User: The target is an OmpA-like domain-containing protein from a Sphingobacteriaceae bacterium, possibly a single domain of it: MKTIILFLSIVLVSFQEPKKIQIARVYFAQNSSEILEVNPIDKKTKSQTVLNEFAKRVQSENGGIKLMVCTNFDETNRKKLDDTRLMAVHDALIKSGVTTSIQRQWPHISINLTVHSKSVIEAEKSQIKKDSLKAYNRFVEIKYLPRAK

The starting binder is an antibody Fv: VH: DVQLQESGPSLVKPSQTLSLTCSVTGDSILYHEYSWIRKFPGNRLEYMGFVDFDGDINYNPSLKSRISITRDTSKNQYYLDLNSVTTEDTATYYCANDQGEYWGQGTLVTVSA VL: DIVLTQSPATLSVTPGNSVSLSCRASQSVLRFFHWYQQKSHESPRLLIKYATMLVSGIPSRFSGSGSGTDFTLSINSVETEDFGMYFCQQSLSFPPTFGGGTKLEIK

Predicted starting complex, target first:
Amino acid sequence: MKTIILFLSIVLVSFQEPKKIQIARVYFAQNSSEILEVNPIDKKTKSQTVLNEFAKRVQSENGGIKLMVCTNFDETNRKKLDDTRLMAVHDALIKSGVTTSIQRQWPHISINLTVHSKSVIEAEKSQIKKDSLKAYNRFVEIKYLPRAK
Amino acid sequence: DVQLQESGPSLVKPSQTLSLTCSVTGDSILYHEYSWIRKFPGNRLEYMGFVDFDGDINYNPSLKSRISITRDTSKNQYYLDLNSVTTEDTATYYCANDQGEYWGQGTLVTVSA
Amino acid sequence: DIVLTQSPATLSVTPGNSVSLSCRASQSVLRFFHWYQQKSHESPRLLIKYATMLVSGIPSRFSGSGSGTDFTLSINSVETEDFGMYFCQQSLSFPPTFGGGTKLEIK
């Protein structure tokens, strides 16, 4: 008689806590302060989902928001674009349910957020790829500020 | 509730350094922007500078060589130093948070020989 | 620096009447614009932030309007506690700047 040893496979269903949004970006078309509906980098993340996740975290934890802005080197009136992009995201966060402090970084400090340099962009020979690289630099970054413990 | 309180001397001699402290209770200074604002005789308000929650500092260019803003997070305090004062620096000095949701009561500093 | 010009310099009103205070910016500040009240021997008090947002705890008789360069603070049915100084402030361009103030006084 052959003894059949049945190995029971234990299927572990791991439950992961939903990740709390900490930092994310919403994007703009060239020379525009209208928030793009979909992230042009991943082509699937909806900007309204990002805004809602920040509002949800603010509502549950009562923390604040910090905004930072970046424009691309070839945009016109970049100082004005910085200001209008920041205001557009501020208004969108309020509309999404943010009730606490929204701080902004003063625009003259935002230089370090450039993702692709002018030289990298200008060296790209494909206009389609060049335009894609530029899109990385047109954003407002949203950062959650937790309350003191 | 958040409360801010200025402290320091009420009289400073010309050419000396004016040093003020803002003590914050009810919240941590790590999570907000904090500023110094002064009001001159005649009701003119001047924004002097701020420190944000990351410790980044910006000064009004009109004061840039004379002003220093620092903080001590273990004491939950931030500080103003204004060097080389003259009688034109006589004002009521306020500390305030963020967009001025909370202000200290203000401290009158007179610069006089 | 962005210059804010408040008018009138003094506004006399009988309690119960409504008033409007004007502030004009030398260039557009979008809605990075705020109103403060300061009574004698008190600290400034934020009334309106971002041109139109009433601050929690401020009576609903206060309202703000405007965008860009022209801004208005309105007080519907002025009460005796409303007399004092009113300052506008812009926070678009560093450094933030204040207007010269409007004194609201009893007629």

How does it sit?

Advisor: Every structure and outcome here is a computed prediction, with no assay behind it. Numbering runs sequentially along each chain. Binder residues carry HC (heavy chain) or LC (light chain), and unmarked residues are the target's.

HC Asp52 and HC Asp54 form salt bridges with Lys66 on a strand, while HC Asp27 pairs with Arg147. The light chain's first two CDR loops cover the helix running from Asp83 to Ile94. Both chains meet the loop bearing Gln103, Arg104 and Trp106.

User: Any binding benefit from LC leucine 30 to tyrosine?

Advisor: None, it is a predicted liability. In CDR-L1, the leucine rests against Asp83 and Thr84, whereas tyrosine lies against Met87 instead. The larger ring probably fits this part of the helix less well. The baseline, the best design so far, remains the starting one.

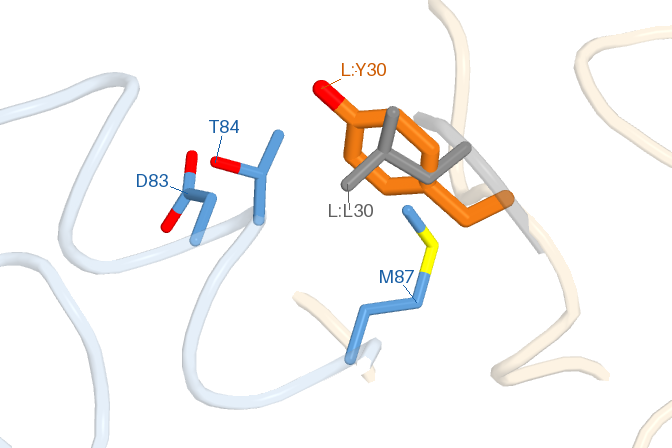
LC leucine 30 to tyrosine beside Asp83, Thr84 and Met87, with the old side chain gray, the new one orange and target residues blue. Throughout, dashed lines are the polar contacts of just the one model drawn; some don't hold up in repeat predictions, and the text doesn't count them.

User: Classify the effect on binding of HC glutamate 101 to arginine, LC methionine 53 to glutamine and LC serine 91 to aspartate.

Advisor: Predicted to increase, so this mutant becomes the baseline. In CDR-L3, LC Asp91 keeps serine's backbone hydrogen bond to Arg104 and adds contact with Trp106. An acid near Arg104 plausibly helps, but no replacement is isolated. LC Gln53 only grazes His90 and Ile94, where methionine leans on Ile94, and neither residue at HC 101 has a lasting contact. Elsewhere, HC Asp56 gains a salt bridge to Lys66.

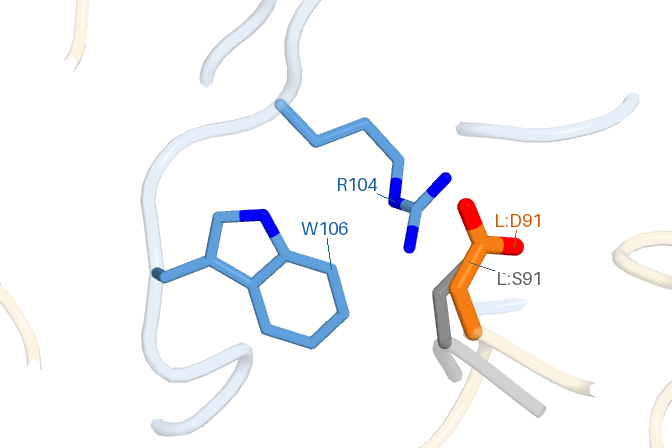
LC serine 91 to aspartate, with Arg104 and Trp106.

User: Good or bad for binding: LC phenylalanine 32 to serine, LC lysine 49 to proline and LC aspartate 91 to glycine?

Advisor: Very bad, by prediction. LC Phe32 lies against Met87 and Arg104, while serine merely brushes Met87. Glycine keeps the backbone bond to Arg104 but loses Trp106. Framework position LC 49 has no stable contact either way, though proline could strain its backbone. Lost packing is a likely cause, but the replacements cannot be separated.

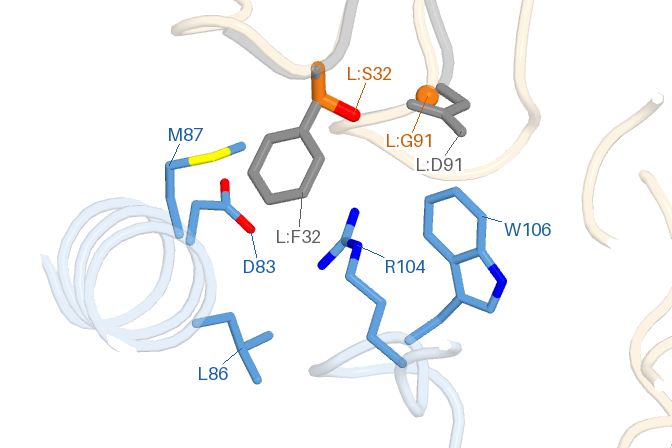
LC phenylalanine 32 to serine and LC aspartate 91 to glycine, with Met87, Arg104 and Trp106.

User: Is the mutant with LC tyrosine 50 to arginine, LC leucine 92 to aspartate and LC serine 93 to lysine affinity-enhancing, affinity-reducing or neutral?

Advisor: Strongly affinity-reducing in the prediction, though its placement is too uncertain to read new contacts. In the baseline, LC Tyr50 meets His90, LC Leu92 meets Asp83, and LC Ser93 skims Trp106. An acid facing Asp83 might be repelled, but that is conjecture.

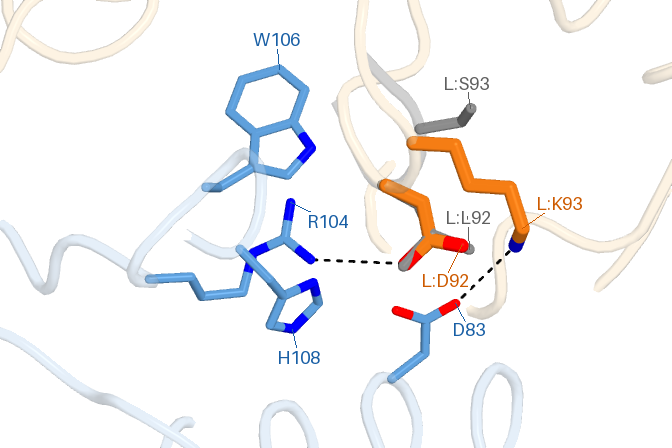
LC leucine 92 to aspartate and LC serine 93 to lysine, with Asp83, Arg104 and Trp106.

User: Does binding benefit from HC aspartate 54 to tyrosine?

Advisor: No, it is predicted to suffer. This CDR-H2 aspartate bridges Lys66 and Lys143. Tyrosine packs against Met68 and Lys143 without forming salt bridges, and HC Asp56 loses its bridge too. Packing seems a poor substitute for charge here.

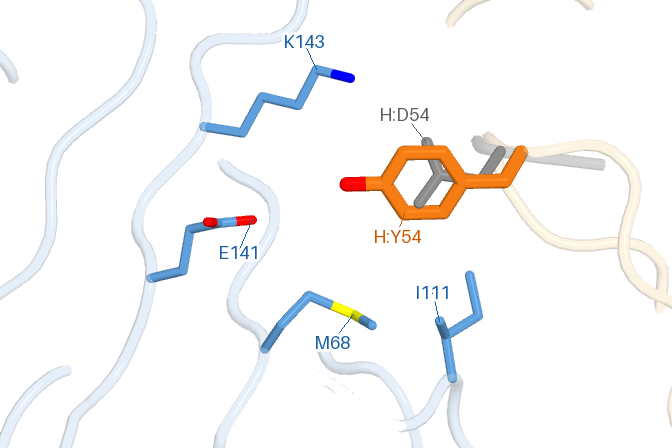
HC aspartate 54 to tyrosine near Met68 and Lys143, with the old binder laid onto the new pose.

User: Does LC tyrosine 50 to tryptophan increase binding, decrease it or leave it unchanged?

Advisor: Predicted binding decreases sharply. Both rings sit against His90 from CDR-L2, and tryptophan even adds a hydrogen bond to it. The contacts do not explain the drop, though the bulkier ring may fit awkwardly.

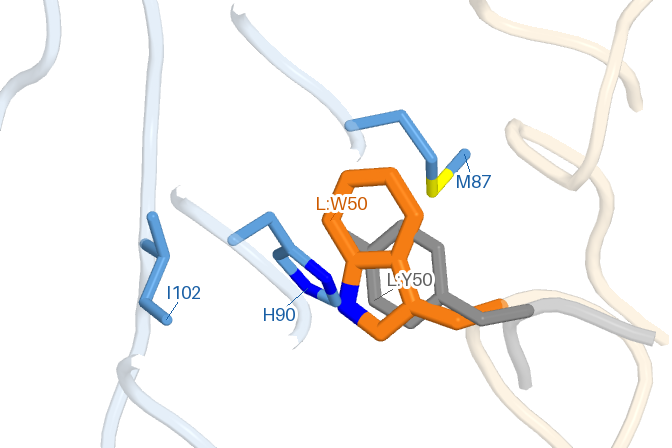
LC tyrosine 50 to tryptophan, with Met87, His90 and Ile102.

User: Good or bad: HC phenylalanine 50 to threonine, HC phenylalanine 53 to isoleucine and LC arginine 31 to lysine?

Advisor: Predicted to be very bad. Threonine gives up the contact with Trp106. HC Phe53 spans Gly64, Ile65, Gln103 and Leu145, of which isoleucine keeps only Leu145. Lysine still touches Met87 but loses arginine's salt bridge to the target's Asp91. Any of these losses could contribute.

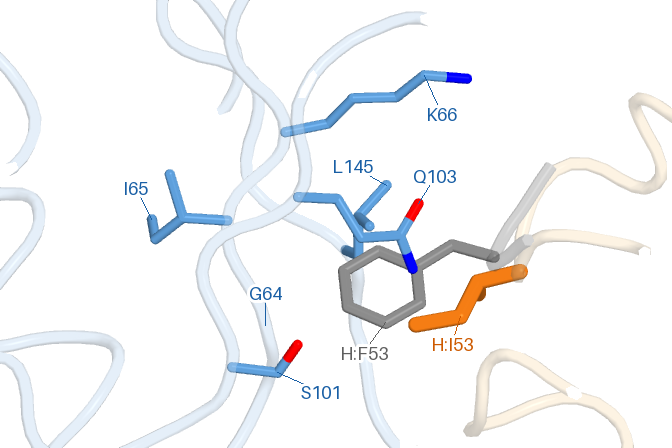
HC phenylalanine 53 to isoleucine, with Gly64, Ile65, Gln103 and Leu145.

User: How does HC glutamate 33 to glutamine classify for affinity?

Advisor: Affinity-enhancing, as modelled, and it joins the baseline. Both side chains rest against Gln103, but nearby in CDR-H1, HC Leu30 gains contact with Leu145, HC Tyr31 reaches Gly63, and HC His32 hydrogen bonds to Arg147. A neutral amide of similar size probably costs less to bury than a charge.

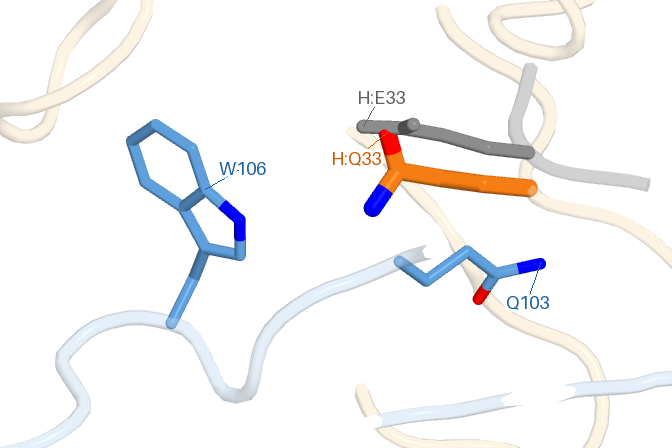
HC glutamate 33 to glutamine, with Gln103 and Trp106.

User: Any benefit from LC leucine 30 to arginine, LC tyrosine 50 to leucine and LC aspartate 91 to glutamine?

Advisor: None, the combination is a predicted liability. Arginine keeps Met87 but leaves Asp83 and Thr84, and leucine hardly reaches His90. LC Gln91 retains the backbone bond to Arg104, but loses Trp106 and the salt bridge that aspartate now makes with Arg104. No single replacement can be blamed.

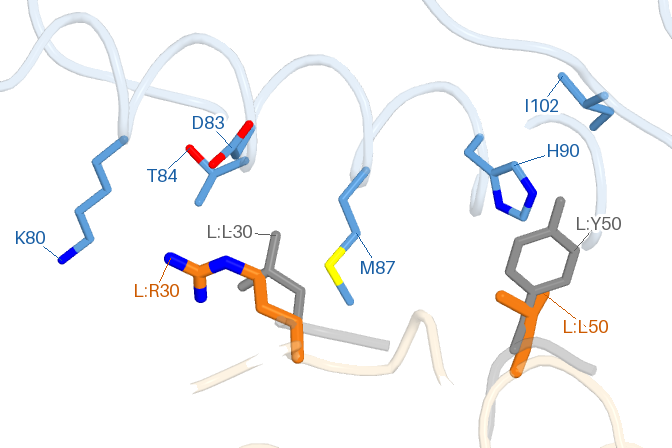
LC leucine 30 to arginine and LC tyrosine 50 to leucine, with Asp83, Thr84, Met87 and His90.

User: On the present baseline, how does HC aspartate 54 to tyrosine affect binding?

Advisor: Predicted binding decreases. Tyrosine now lies against Lys143 and Leu145, again at the cost of the bridges to Lys66 and Lys143. Seeing this in both backgrounds suggests that the acid matters.

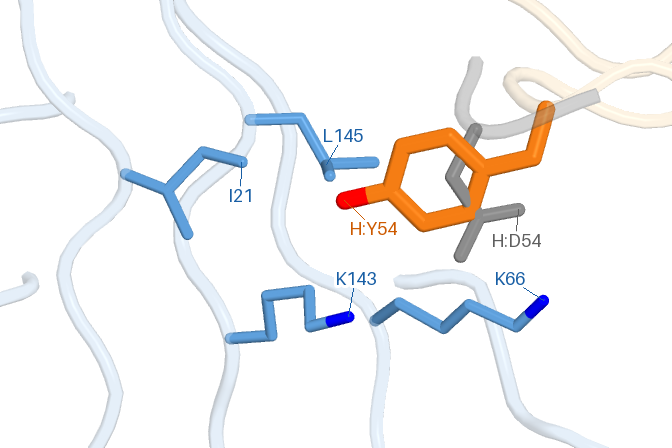
HC aspartate 54 to tyrosine, with Lys66, Lys143 and Leu145.

User: Good or bad for binding: LC lysine 49 to asparagine?

Advisor: Good, by prediction, and it is carried forward. The lysine here hydrogen bonds to the backbone of Thr99, while asparagine only brushes Thr99, Thr100 and Ser101. That local change does not explain the gain. The shorter side chain may let the heavy chain settle, since HC Gln33 now hydrogen bonds to Gln103 and HC His32 to the backbone of Asn62.

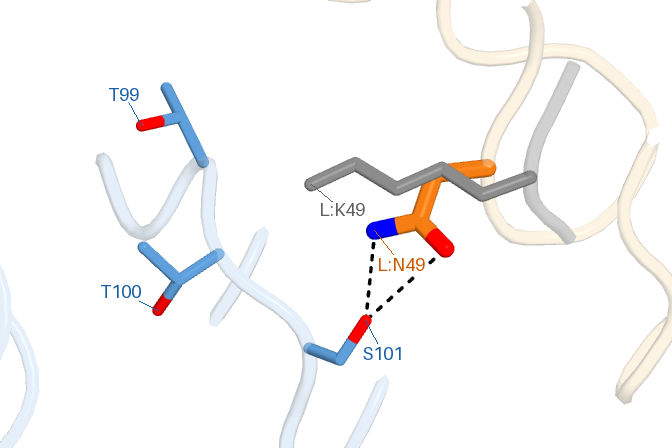
LC lysine 49 to asparagine, with Thr99, Thr100 and Ser101.

User: Is HC glutamine 33 to histidine affinity-enhancing, affinity-reducing or neutral?

Advisor: Predicted to be affinity-reducing. Histidine touches Gln103 and Trp106 but loses the hydrogen bond to Gln103. CDR-H1 also loses its bonds to the backbones of Asn62 and Gly64. A flexible amide appears to suit this spot better than a ring or an acid.

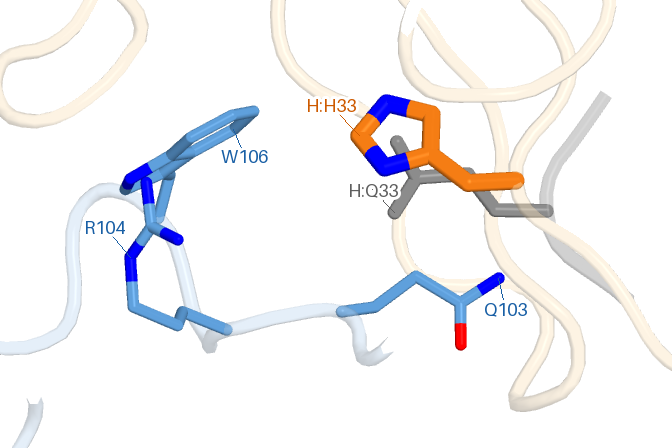
HC glutamine 33 to histidine, with Gln103, Arg104 and Trp106.

User: Any binding benefit from HC aspartate 54 to glycine?

Advisor: None, it is a large predicted liability. Glycine holds neither Lys66 nor Lys143, the binder shifts, and CDR-H1 loses its bonds to Asn62 and Gly64. The aspartate probably helps anchor the whole pose.

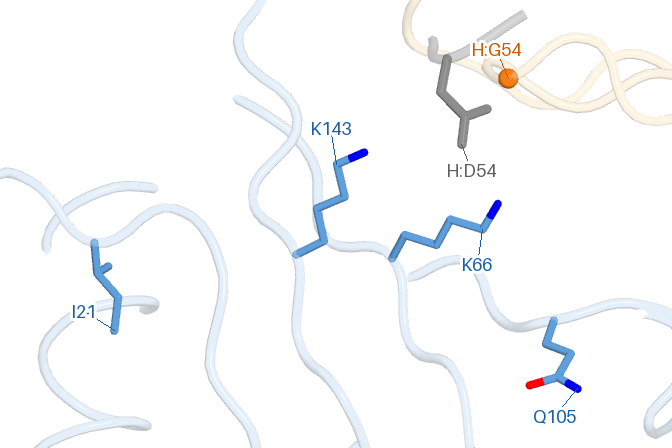
HC aspartate 54 to glycine, with Lys66 and Lys143.

User: Classify the effect of HC aspartate 54 to glutamate, LC phenylalanine 32 to tyrosine and LC aspartate 91 to asparagine.

Advisor: Decreased binding is predicted. Glutamate preserves the lysine bridges and adds contact with Ile21. LC Tyr32 bonds to the backbone of Met87 but loses packing with Leu86 and His90. LC Asn91 keeps the backbone bond to Arg104 without the salt bridge. The light-chain losses may be responsible, although the longer acid is not cleared.

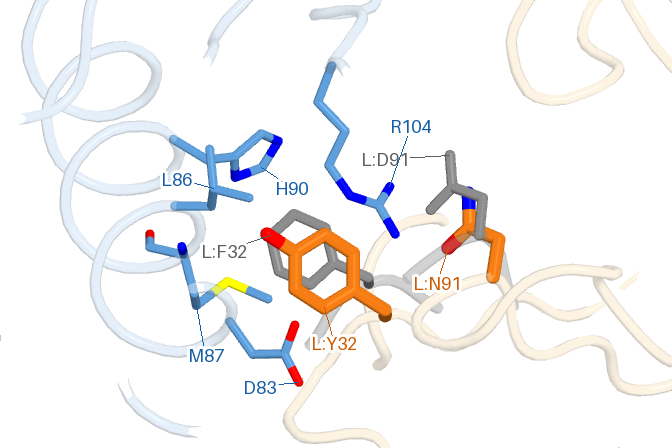
LC phenylalanine 32 to tyrosine and LC aspartate 91 to asparagine, with Leu86, Met87, His90 and Arg104.

User: Good or bad: HC aspartate 52 to tryptophan?

Advisor: Bad, as computed. Tryptophan spreads across Lys66 and the stretch from Gln103 to Trp106, but forfeits the salt bridge to Lys66, and CDR-H1 loses its bonds to Asn62 and Gly64. The added surface apparently cannot repay those polar contacts.

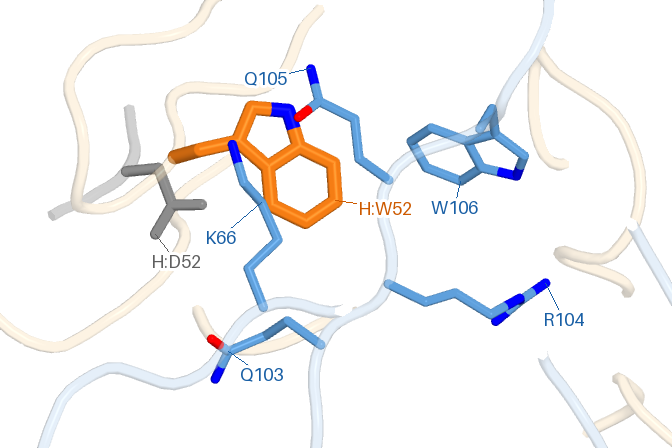
HC aspartate 52 to tryptophan, with Lys66 and Gln103 through Trp106.

User: For affinity, how do you class HC histidine 32 to arginine, HC aspartate 54 to glutamine and LC tyrosine 50 to phenylalanine?

Advisor: Strongly affinity-reducing in the model, with a shifted pose. HC Arg32 loses the bond to Asn62 and brings positive charge near Arg147. HC Gln54 drops the lysine bridges, only skimming Met68 and Gln105. LC Phe50 still meets His90 and Ile94 but, lacking a hydroxyl, loses the hydrogen bonds to His90 and the Ile102 backbone. Their individual shares are unknown.

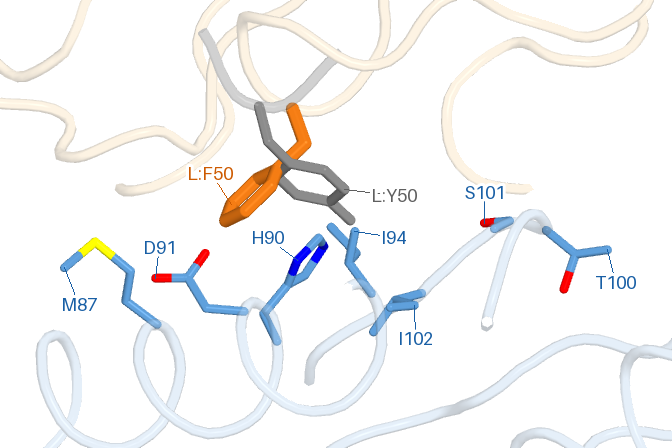
LC tyrosine 50 to phenylalanine, with His90, Ile94, Ser101 and Ile102.

User: Which design comes out best?

Advisor: The one combining HC Gln33, HC Arg101, LC Asn49, LC Gln53 and LC Asp91. It is predicted to bind far better than the start, with a confidently modelled interface: VH: DVQLQESGPSLVKPSQTLSLTCSVTGDSILYHQYSWIRKFPGNRLEYMGFVDFDGDINYNPSLKSRISITRDTSKNQYYLDLNSVTTEDTATYYCANDQGRYWGQGTLVTVSA VL: DIVLTQSPATLSVTPGNSVSLSCRASQSVLRFFHWYQQKSHESPRLLINYATQLVSGIPSRFSGSGSGTDFTLSINSVETEDFGMYFCQQDLSFPPTFGGGTKLEIK

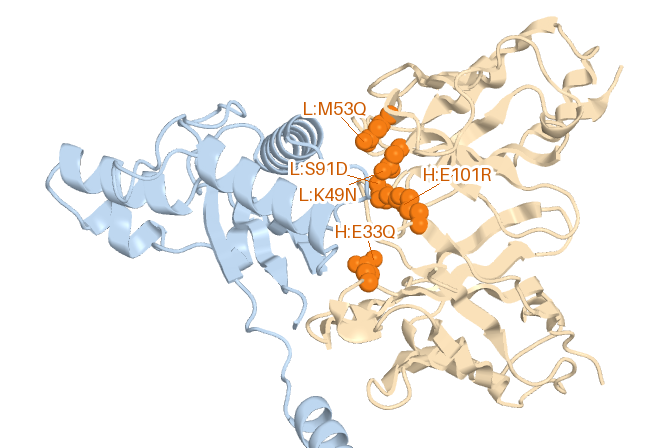
The final complex, with the target pale blue, the binder pale orange and side chains that differ from the start as orange spheres.

User: What does this target want from a binder?

Advisor: The predictions favor acids facing its basic residues: aspartates at HC 52 and HC 54 for Lys66 and Lys143, supported by HC Asp56, HC Asp27 at Arg147 and LC Asp91 at Arg104. They favor glutamine at HC 33 against Gln103 and asparagine at LC 49. On the helix, they prefer leucine at LC 30 and tyrosine at LC 50, which both packs and hydrogen bonds.

Combined mutants give weaker support for keeping LC Arg31 at the target's Asp91, and phenylalanines at LC 32, HC 50 and HC 53 against Met87, Trp106 and the strands respectively.

The predictions argue against removing the CDR-H2 acids, placing bulkier rings at LC 30 or LC 50 and, more tentatively, shrinking the aromatics or putting positive charge beside Arg147.